The surface this nanobody covered on its target, a DUF3572 domain-containing protein from Aureimonas, was a stretch of helices and connecting loops, with hydrophobic side chains set among serines and charged residues. All structures and outcomes here were computed rather than measured, with each mutation's effect inferred from a predicted complex.

The target sequence: MINENYRSGNHEAQQTASGLAVEALSFIASDGLLFSRFLRLTGLELENLRQAADEPAFLAGVLDFVLSDERILTDFAAHIDVPPERVAAARRVMAGPYAESYS

The starting nanobody: QVQLVESGGGVVQPGRSLRLSCAASGFTSDIVVMGWYRQAPGKQRELVARINLLVDIINYADSVKGRFTISRDNSKNTMYLQMNSLKPEDTAVYYCAALVVGSDREANWYWGQGTQVTVSS

Folding the sequences together gives this model.
Amino acid sequence: MINENYRSGNHEAQQTASGLAVEALSFIASDGLLFSRFLRLTGLELENLRQAADEPAFLAGVLDFVLSDERILTDFAAHIDVPPERVAAARRVMAGPYAESYS
Amino acid sequence: QVQLVESGGGVVQPGRSLRLSCAASGFTSDIVVMGWYRQAPGKQRELVARINLLVDIINYADSVKGRFTISRDNSKNTMYLQMNSLKPEDTAVYYCAALVVGSDREANWYWGQGTQVTVSS
């Protein structure tokens, strides 16, 4: 499959909250040190991560990881050329009130 | 414990095409990113194209968009870079790279030896 129309990171992915979260996962998983930290903090094995990578609840958690550390947030926002506030807004849209409000 | 071997480099005239291949061996199921980077003399190594295998996201450098296409054959653990409409500024050593997660949850980059691409009349 040739994916010349699948341009990561810029205008198309930034237009949806889940697309932004997928970009965040790609950003984390393309940085060896950051990805190692992510794996240690989540306790996930790679096999479990591959299974979870397209699930909305997991992707919302990826944005939580980014939002939890101002340096990570700043670097990611700069990488995709958006204000950090757009990342927080995407997180609010993804979780939805019913999914987030109960544990 | 991942080994990467590039092939397909060479000398070509401007406007022509080349296809690079990168064969991955070892613990290839632990690869989460594969990509091509290049380094011209006197310049820093730069991203050309990358596939994130967790989310199937492909990134291209702006300088190659529309001319280069990255693809992968999962059954052979081989990644390709189709380089069309080559320009002299594409002259560089091209490196295959992979980000691999180890059993200790450490992610490390592995690099091939590089293959020379020279675009000259």
């Amino acid at each position: 499959m040739i994916n010349e129309n699948y341009r990561s990171g810029n205008h198309e992915a930034q237009q949806t909250a889940s697309g932004l979260a997928v970009e965040a996962l790609s950003f984390i998983a393309s940085d060896g040190l950051l990805f190692s930290r992510f794996l240690r903090l989540t306790g996930l094995e790679l096999e479990n991560l591959r299974q979870a990578a397209d699930e909305p609840a997991f992707l919302a958690g990826v944005l939580d990881f980014v939002l939890s550390d101002e340096r990570i947030l700043t670097d990611f926002a700069a990488h995709i050329d958006v204000p950090p506030e757009r990342v927080a807004a995407a997180r609010r849209v993804m979780a939805g009130p019913y999914a987030e409000s109960y544990s | 414990q991942v080994q990467l071997v590039e092939s397909g480099g060479g000398v070509v005239q401007p406007g022509r095409s080349l296809r690079l291949s990168c064969a991955a061996s070892g613990f290839t199921s632990d690869i989460v990113v594969m990509g091509w980077y290049r380094q011209a003399p006197g310049k820093q190594r730069e991203l050309v194209a990358r596939i994130n295998l967790l989310v199937d996201i492909i990134n291209y450098a702006d300088s190659v968009k529309g001319r280069f296409t990255i693809s992968r054959d999962n059954s052979k653990n081989t990644m390709y870079l189709q380089m069309n409409s080559l320009k002299p500024e594409d002259t560089a050593v091209y490196y295959c790279a992979a980000l691999v997660v180890g059993s200790d949850r450490e992610a490390n980059w592995y690099w091939g030896q590089g293959t020379q691409v020279t675009v000259s009349s």

Numbering runs sequentially along each chain, not by an antibody scheme. At the start, CDR1 lay against target Phe35, Leu46 and Arg50, CDR2 reached the helix carrying target Val22 to Ser26, and CDR3 spanned target Ser30 to Glu45. Each round applied script-chosen mutations to the best design so far, called the template.

Round 1 combined L54F in CDR2 with R105K and A107S in CDR3. Leu54 had rested against target Phe35, Leu49 and Arg50, Arg105 had formed a salt bridge with target Glu45, and Ala107 had sat on target Gly32 and Phe35. By prediction, these mutations left the binder holding the target far less tightly. No reliable pose emerged, so contacts could not show which of these conservative-looking changes was responsible.

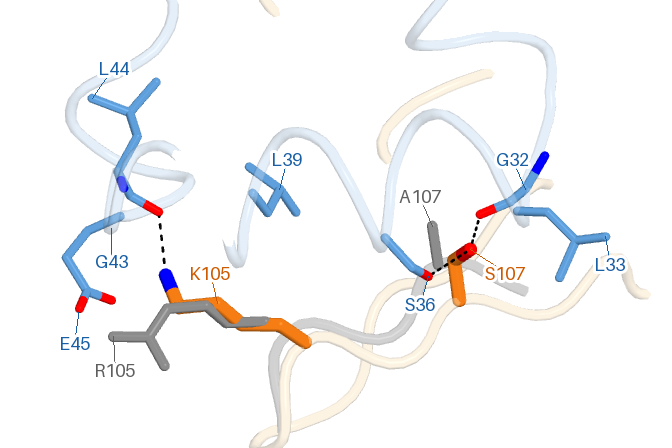
R105K and A107S near target Gly32, Ser36 and Glu45, with old side chains gray, new ones orange and target residues blue. In every panel, a dashed line is a polar contact in that particular model; a bond that most other predictions lack is treated as absent in the text.

Round 2 made V33A in CDR1, I58T in CDR2 and S103P in CDR3. Val33 had only grazed target Ala29 and Ser30, and the other two had no consistent target contact. Introduced together, they were a large improvement for predicted binding, and this became the template. The new residues touched no more than the old, though binder Ile57 gained packing against target Ser26. Proline may have stiffened CDR3, or alanine eased crowding, but the contacts explained little.

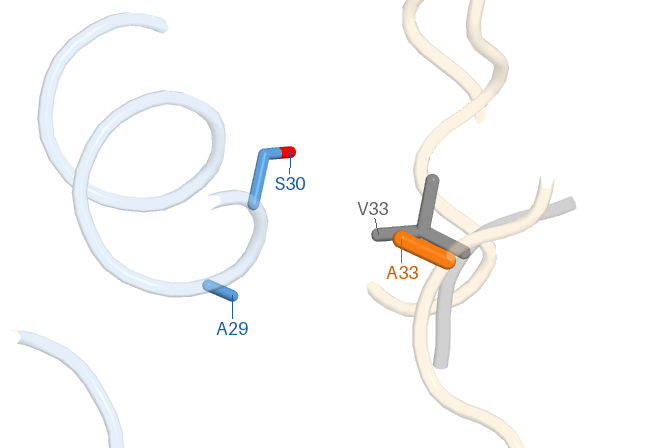
V33A beside target Ala29 and Ser30.

Round 3 tried D30G in CDR1 with L54W and N59G in CDR2. Leu54 had leaned on target Phe35 and Arg50, while Asp30 had brushed target Leu46, and Asn59 target Ser26 and His79. The outcome was a large loss of computed binding, and the template stayed. The variant could not be placed confidently; perhaps tryptophan was too bulky, or the glycines loosened the loops.

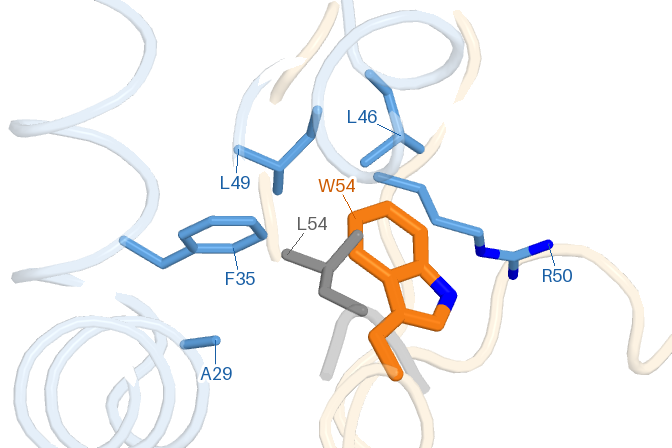
L54W with target Phe35, Leu46, Leu49 and Arg50.

Round 4 changed CDR1 with D30I and V32F. Asp30 had skimmed target Leu46, and Val32 had packed against target Phe35 and Leu46. The binder bearing both was predicted to engage far less tightly than the template. Ile30 now lay on target Leu46 and Phe32 on target Phe35 and Leu49, but the binder shifted. It gained contacts with target Glu4 and Tyr6, while binder Ser29 lost its hydrogen bond to target Arg50 and binder Asn52 let go of target Ser26 and Ala29. The added bulk may have pushed these loops out of place.

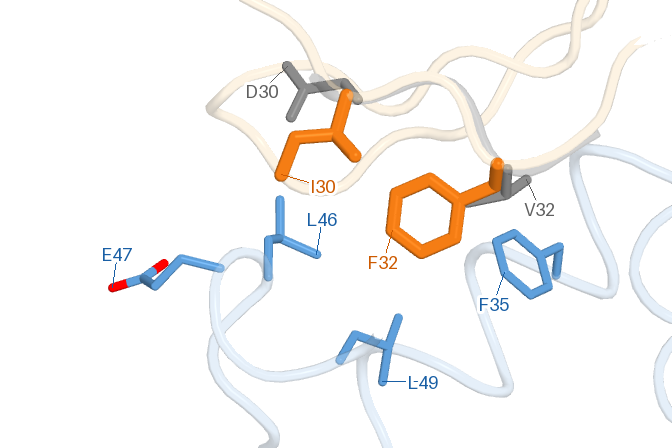
V32F and D30I near target Phe35, Leu46 and Leu49, with the old binder laid onto the new pose.

Round 5 paired R50K in CDR2 with R105N. Binder Arg50 had hydrogen-bonded to target Ser30, while Arg105 had lain along target Leu39, Arg40 and Gly43, bonding to the target backbone at Gly43 and Leu44 and pairing with Glu45. With these mutations, modelled binding deteriorated sharply versus the template. Lys50 kept the bond to target Ser30, but Asn105 retained only target Leu39 and Leu44. Losing arginine's reach and charge at position 105 seemed the likelier cause.

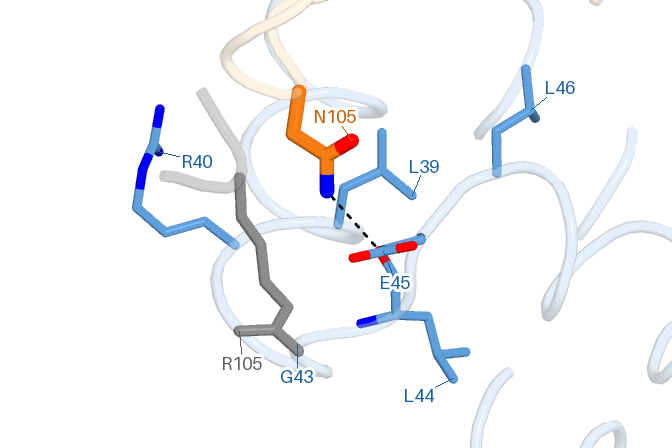
R105N beside target Leu39, Gly43, Leu44 and Glu45.

Round 6 brought V55W in CDR2 and L99V in CDR3. Val55 had touched target Val22, Leu25 and Ser26, and Leu99 target Ser30 and Gly32. The predicted call on this pair was worse, so it was dropped. Trp55 left target Val22 and reached target Ala29, Leu49, Ala53 and the Arg50 backbone, while Val99 added target Asp31. However, binder Ser29, Asn52 and Leu54 lost target Arg50, Ser26 and Phe35, respectively, suggesting that the new contacts displaced more useful ones.

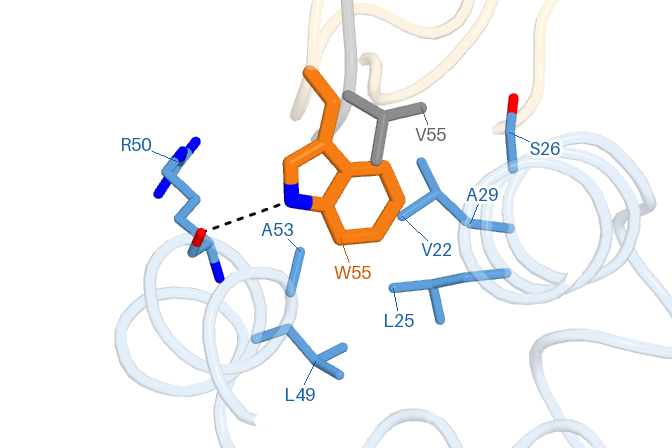
V55W among target Val22, Leu25, Ser26, Leu49 and Ala53.

Round 7 tested D30N and A33Y. Asp30 had lightly touched target Leu46, as Ala33 had target Ala29 and Ser30. In the prediction, the pair left the binder attached much less tightly, with no dependable pose. A tyrosine ring may not have fitted so near the target helix, consistent with the smaller alanine having been part of an earlier gain.

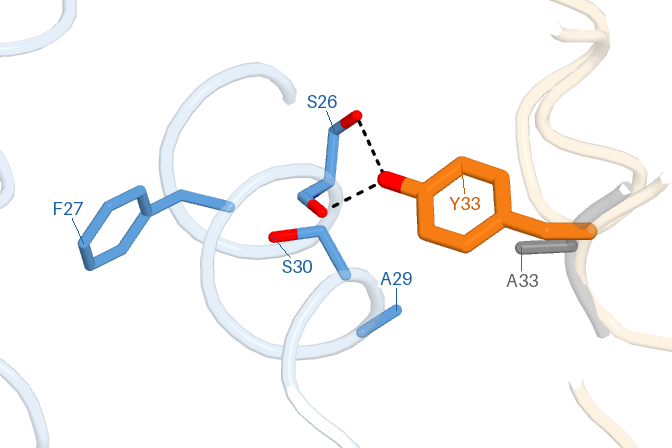
A33Y next to target Ser26, Phe27, Ala29 and Ser30.

Round 8 combined V32I, V55L and R105L. Val32 had contacted target Phe35 and Leu46, Val55 the helix around target Leu25, and Arg105 the loop around target Glu45. Introduced into the template, these were a major setback for expected binding, and the pose became uncertain. Leucine could supply neither arginine's salt bridge nor its side-chain hydrogen bonds, though enlarging the valines may also have mattered.

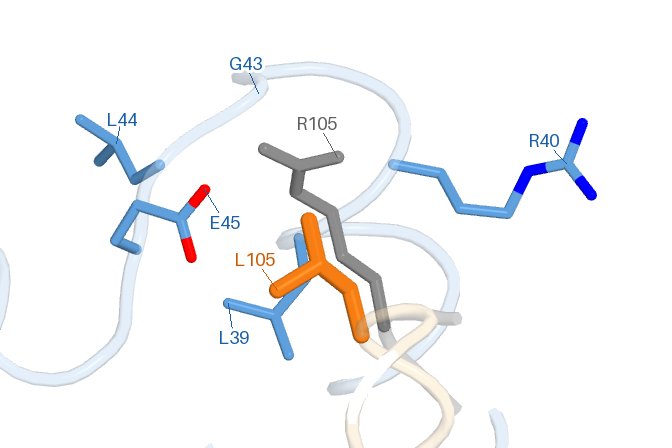
R105L near target Leu39, Arg40 and Glu45, with the variant laid onto the earlier design's pose.

Round 9 made D30S in CDR1 and N52I in CDR2. Asp30 had grazed target Leu46, while Asn52 had rested on target Ser26 and hydrogen-bonded to target Ser30 and the Ala29 backbone. The outcome was a gain in predicted binding, and both mutations joined the template. Ile52 packed against target Leu25 and Ser26, whereas binder Ser30 only brushed target Leu46 and Arg50.

The pose also moved. Binder Leu54 gained target Ala53, binder Asn59 bonded to target Ser26, and binder Leu99 met target Ala29. In exchange, binder Val32 and Leu54 stopped packing against target Phe35, and Val32 also left target Leu46. A hydrophobic partner for target Leu25 plausibly outweighed the lost hydrogen bonds, but neither mutation was tested alone.

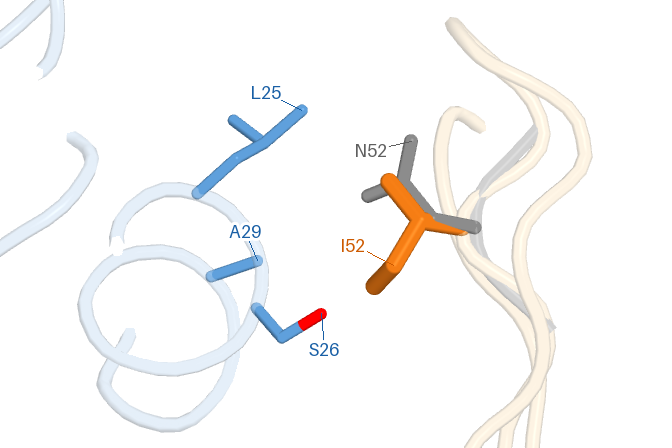
N52I beside target Leu25, Ser26 and Ala29, with the old binder laid onto the new pose.

Round 10 put E106W and A107L into CDR3. Glu106 had made only glancing contact with target Ser36 and Arg40, while Ala107 had sat on target Phe35 with its backbone bonded to target Ser36. The binder bearing them was computed to engage far less tightly than the template. No trustworthy pose resulted; that close backbone approach may have left little room for larger side chains.

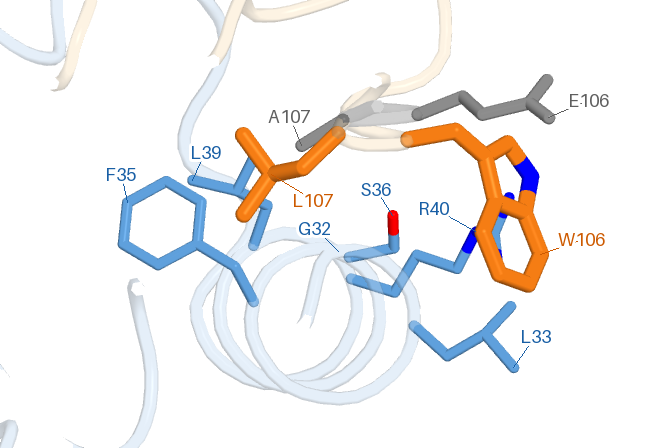
A107L and E106W near target Phe35, Ser36 and Arg40, with the variant laid onto the earlier design's pose.

Round 11 tried L99K, R105Y and E106T. Leu99 had covered target Ala29 and Phe35, Arg105 had stretched from target Leu39 to Glu45, and Glu106 had skimmed target Ser36 and Arg40. With this trio, predicted binding fell steeply versus the template, and no convincing placement remained. Putting a charge on a hydrophobic patch and removing the salt bridge were both plausible causes.

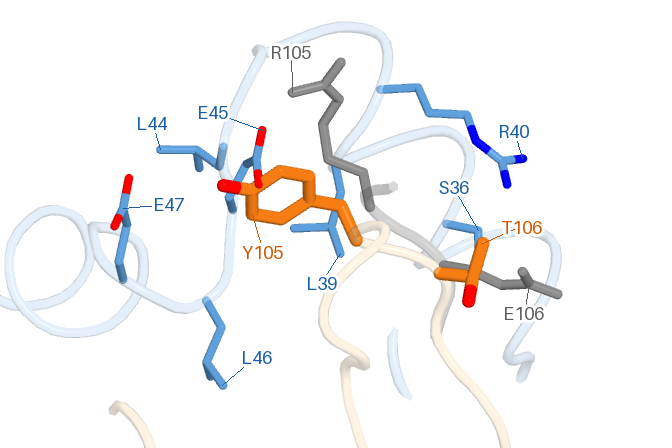
R105Y and E106T near target Ser36, Arg40 and Glu45, with the variant laid onto the earlier design's pose.

Round 12 made L99N, V101L and E106D, all in CDR3. Leu99 had lain on target Ala29 and Phe35, Val101 on target Leu39 and Leu46, and Glu106 loosely by target Ser36 and Arg40. The computed call was far worse. The pose was unreliable, but polar asparagine seemed a poor substitute for leucine against a nonpolar surface.

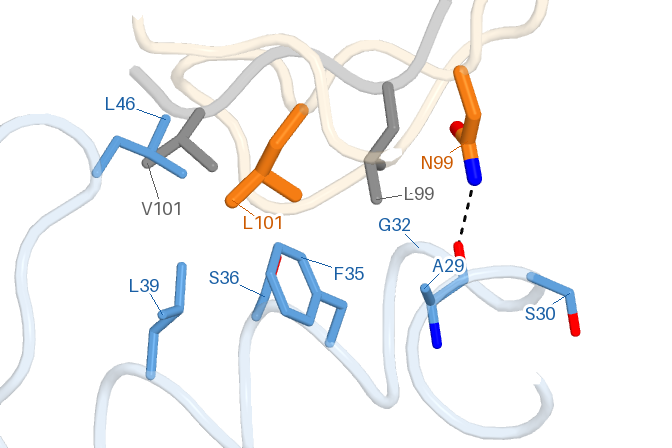
V101L and L99N with target Ala29, Phe35, Leu39 and Leu46.

Round 13 combined S30Q, V32K and R105W. Binder Ser30 had brushed target Leu46 and Arg50, Val32 had grazed target Phe35, Leu49 and Arg50, and Arg105 had paired with target Glu45. These mutations were expected to leave the binder holding on far less tightly, and its position was unresolved. Lysine may have been unwelcome near target Arg50, and tryptophan could not replace the salt bridge.

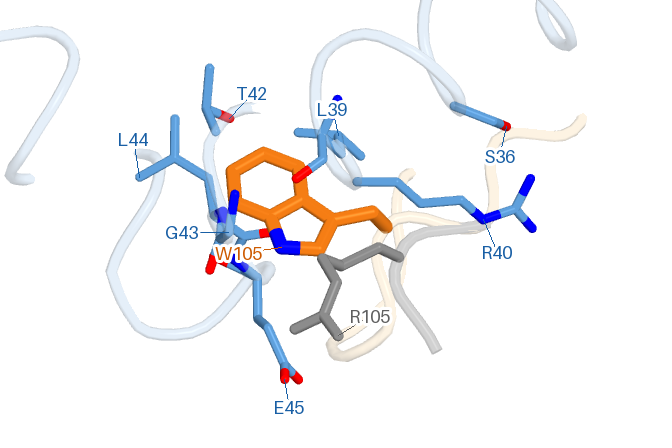
R105W near target Leu39, Gly43 and Glu45, with the variant laid onto the earlier design's pose.

Round 14 paired I31W in CDR1 with A107W. Ile31 had bonded through its backbone to target Arg50, and Ala107 likewise to target Ser36 while touching target Phe35. Introduced into the template, the tryptophans were a severe setback for modelled binding. No credible pose was found, possibly because the large rings kept those backbones from their partners.

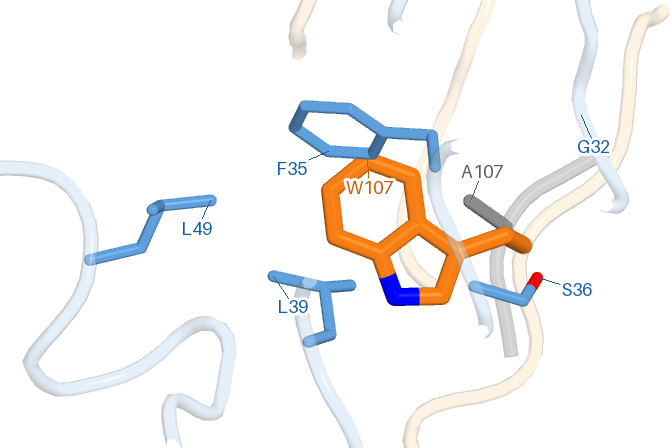
A107W near target Gly32, Phe35 and Ser36, with the variant laid onto the earlier design's pose.

Round 15 tested S29P and I31L in CDR1 with R50Y. The backbones of Ser29 and Ile31 had both bonded to target Arg50. The binder's own Arg50 had formed a salt bridge with target Glu4, bonded to target Tyr6 and rested on target Ser30. The outcome was a large loss of predicted binding, without a settled pose. Tyrosine removed the charge facing target Glu4, and proline may have distorted CDR1.

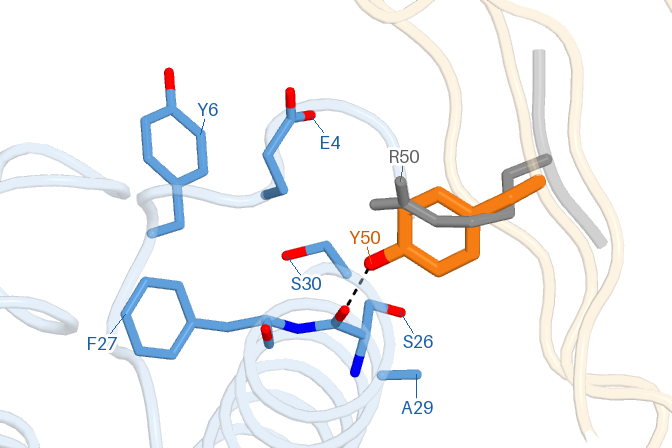
R50Y with target Glu4, Tyr6 and Ser30.

Round 16 brought R50Q, E106S and A107N. Binder Arg50 had held target Glu4, Tyr6 and Ser30, Glu106 had lightly touched target Ser36 and Arg40, and Ala107 had met target Phe35 and Ser36. The binder bearing these was predicted to engage much less tightly than the template and could not be positioned reliably. A lost salt bridge or crowding at binder position 107 could have accounted for it.

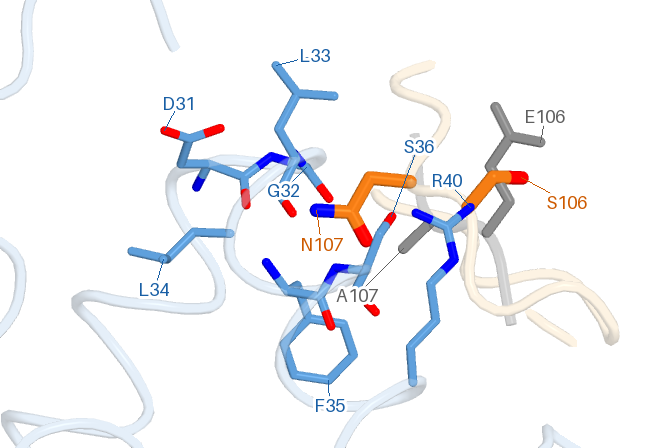
A107N and E106S near target Phe35, Ser36 and Arg40, with the variant laid onto the earlier design's pose.

Round 17 made I31W, L54Q and W109R, one in each CDR. Ile31 had its backbone bond to target Arg50, Leu54 had packed against target Leu49, Arg50 and Ala53, and Trp109 had bonded to the backbone of target Ala29. With these mutations, computed binding deteriorated greatly versus the template. No clear pose remained; the loss of hydrophobic packing at binder position 54 was one possible reason among several.

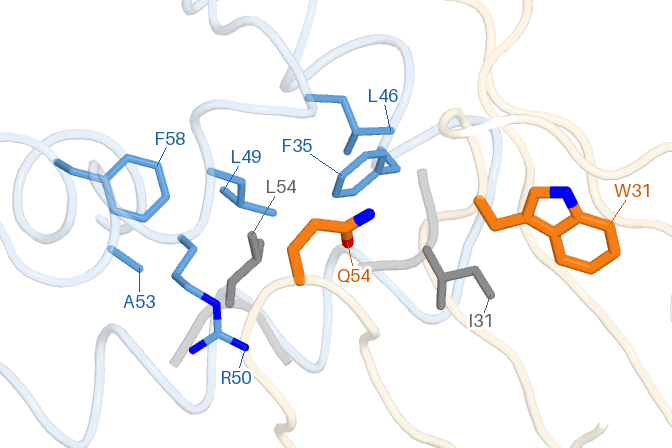
L54Q and I31W with target Leu46, Leu49, Arg50 and Ala53.

The best design overall came from round 9 and carried D30S, V33A, N52I, I58T and S103P. It was predicted to bind far better than the start, with a confidently modelled interface.

Its sequence: QVQLVESGGGVVQPGRSLRLSCAASGFTSSIVAMGWYRQAPGKQRELVARIILLVDITNYADSVKGRFTISRDNSKNTMYLQMNSLKPEDTAVYYCAALVVGPDREANWYWGQGTQVTVSS

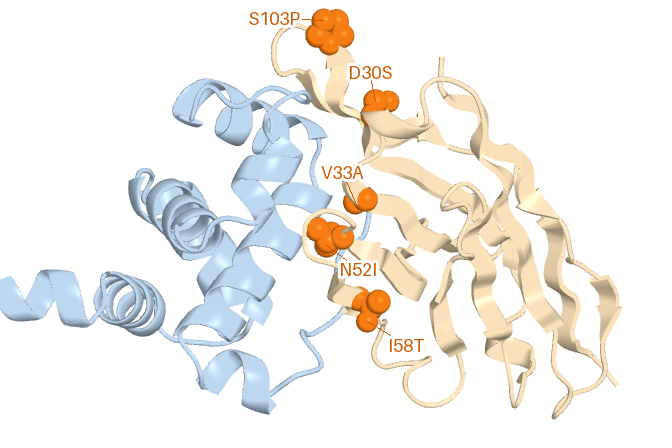
The whole final complex, with the target pale blue, the binder pale orange and side chains that differ from the start as orange spheres.

Taken together, the predictions favored medium-sized aliphatic side chains across the middle of the site. In CDR2, Ile52, Val55 and Ile57 covered target Val22, Leu25 and Ser26, and Leu54 met target Leu49, Arg50 and Ala53. In CDR3, Leu99 and Val101 covered target Ala29, Phe35, Leu39 and Leu46. Small residues appeared to suit binder positions 33 and 107, close to the target's helices.

Around that core, the predictions favored arginine at binder positions 50 and 105, facing target Glu4 and Glu45, and a CDR1 backbone able to hydrogen-bond to target Arg50. Binder Asn59 and Trp109 added bonds to target Ser26 and Ala29, while framework Tyr37, Arg45 and Leu47 held the target's N-terminal loop.

Because mutations always came in groups, the cautions are inferences too. The predictions disfavored every combination that replaced either of those CDR arginines, enlarged binder Ala107, put an aromatic ring at binder positions 31, 32, 33, 54 or 55, or made binder Leu54 or Leu99 polar.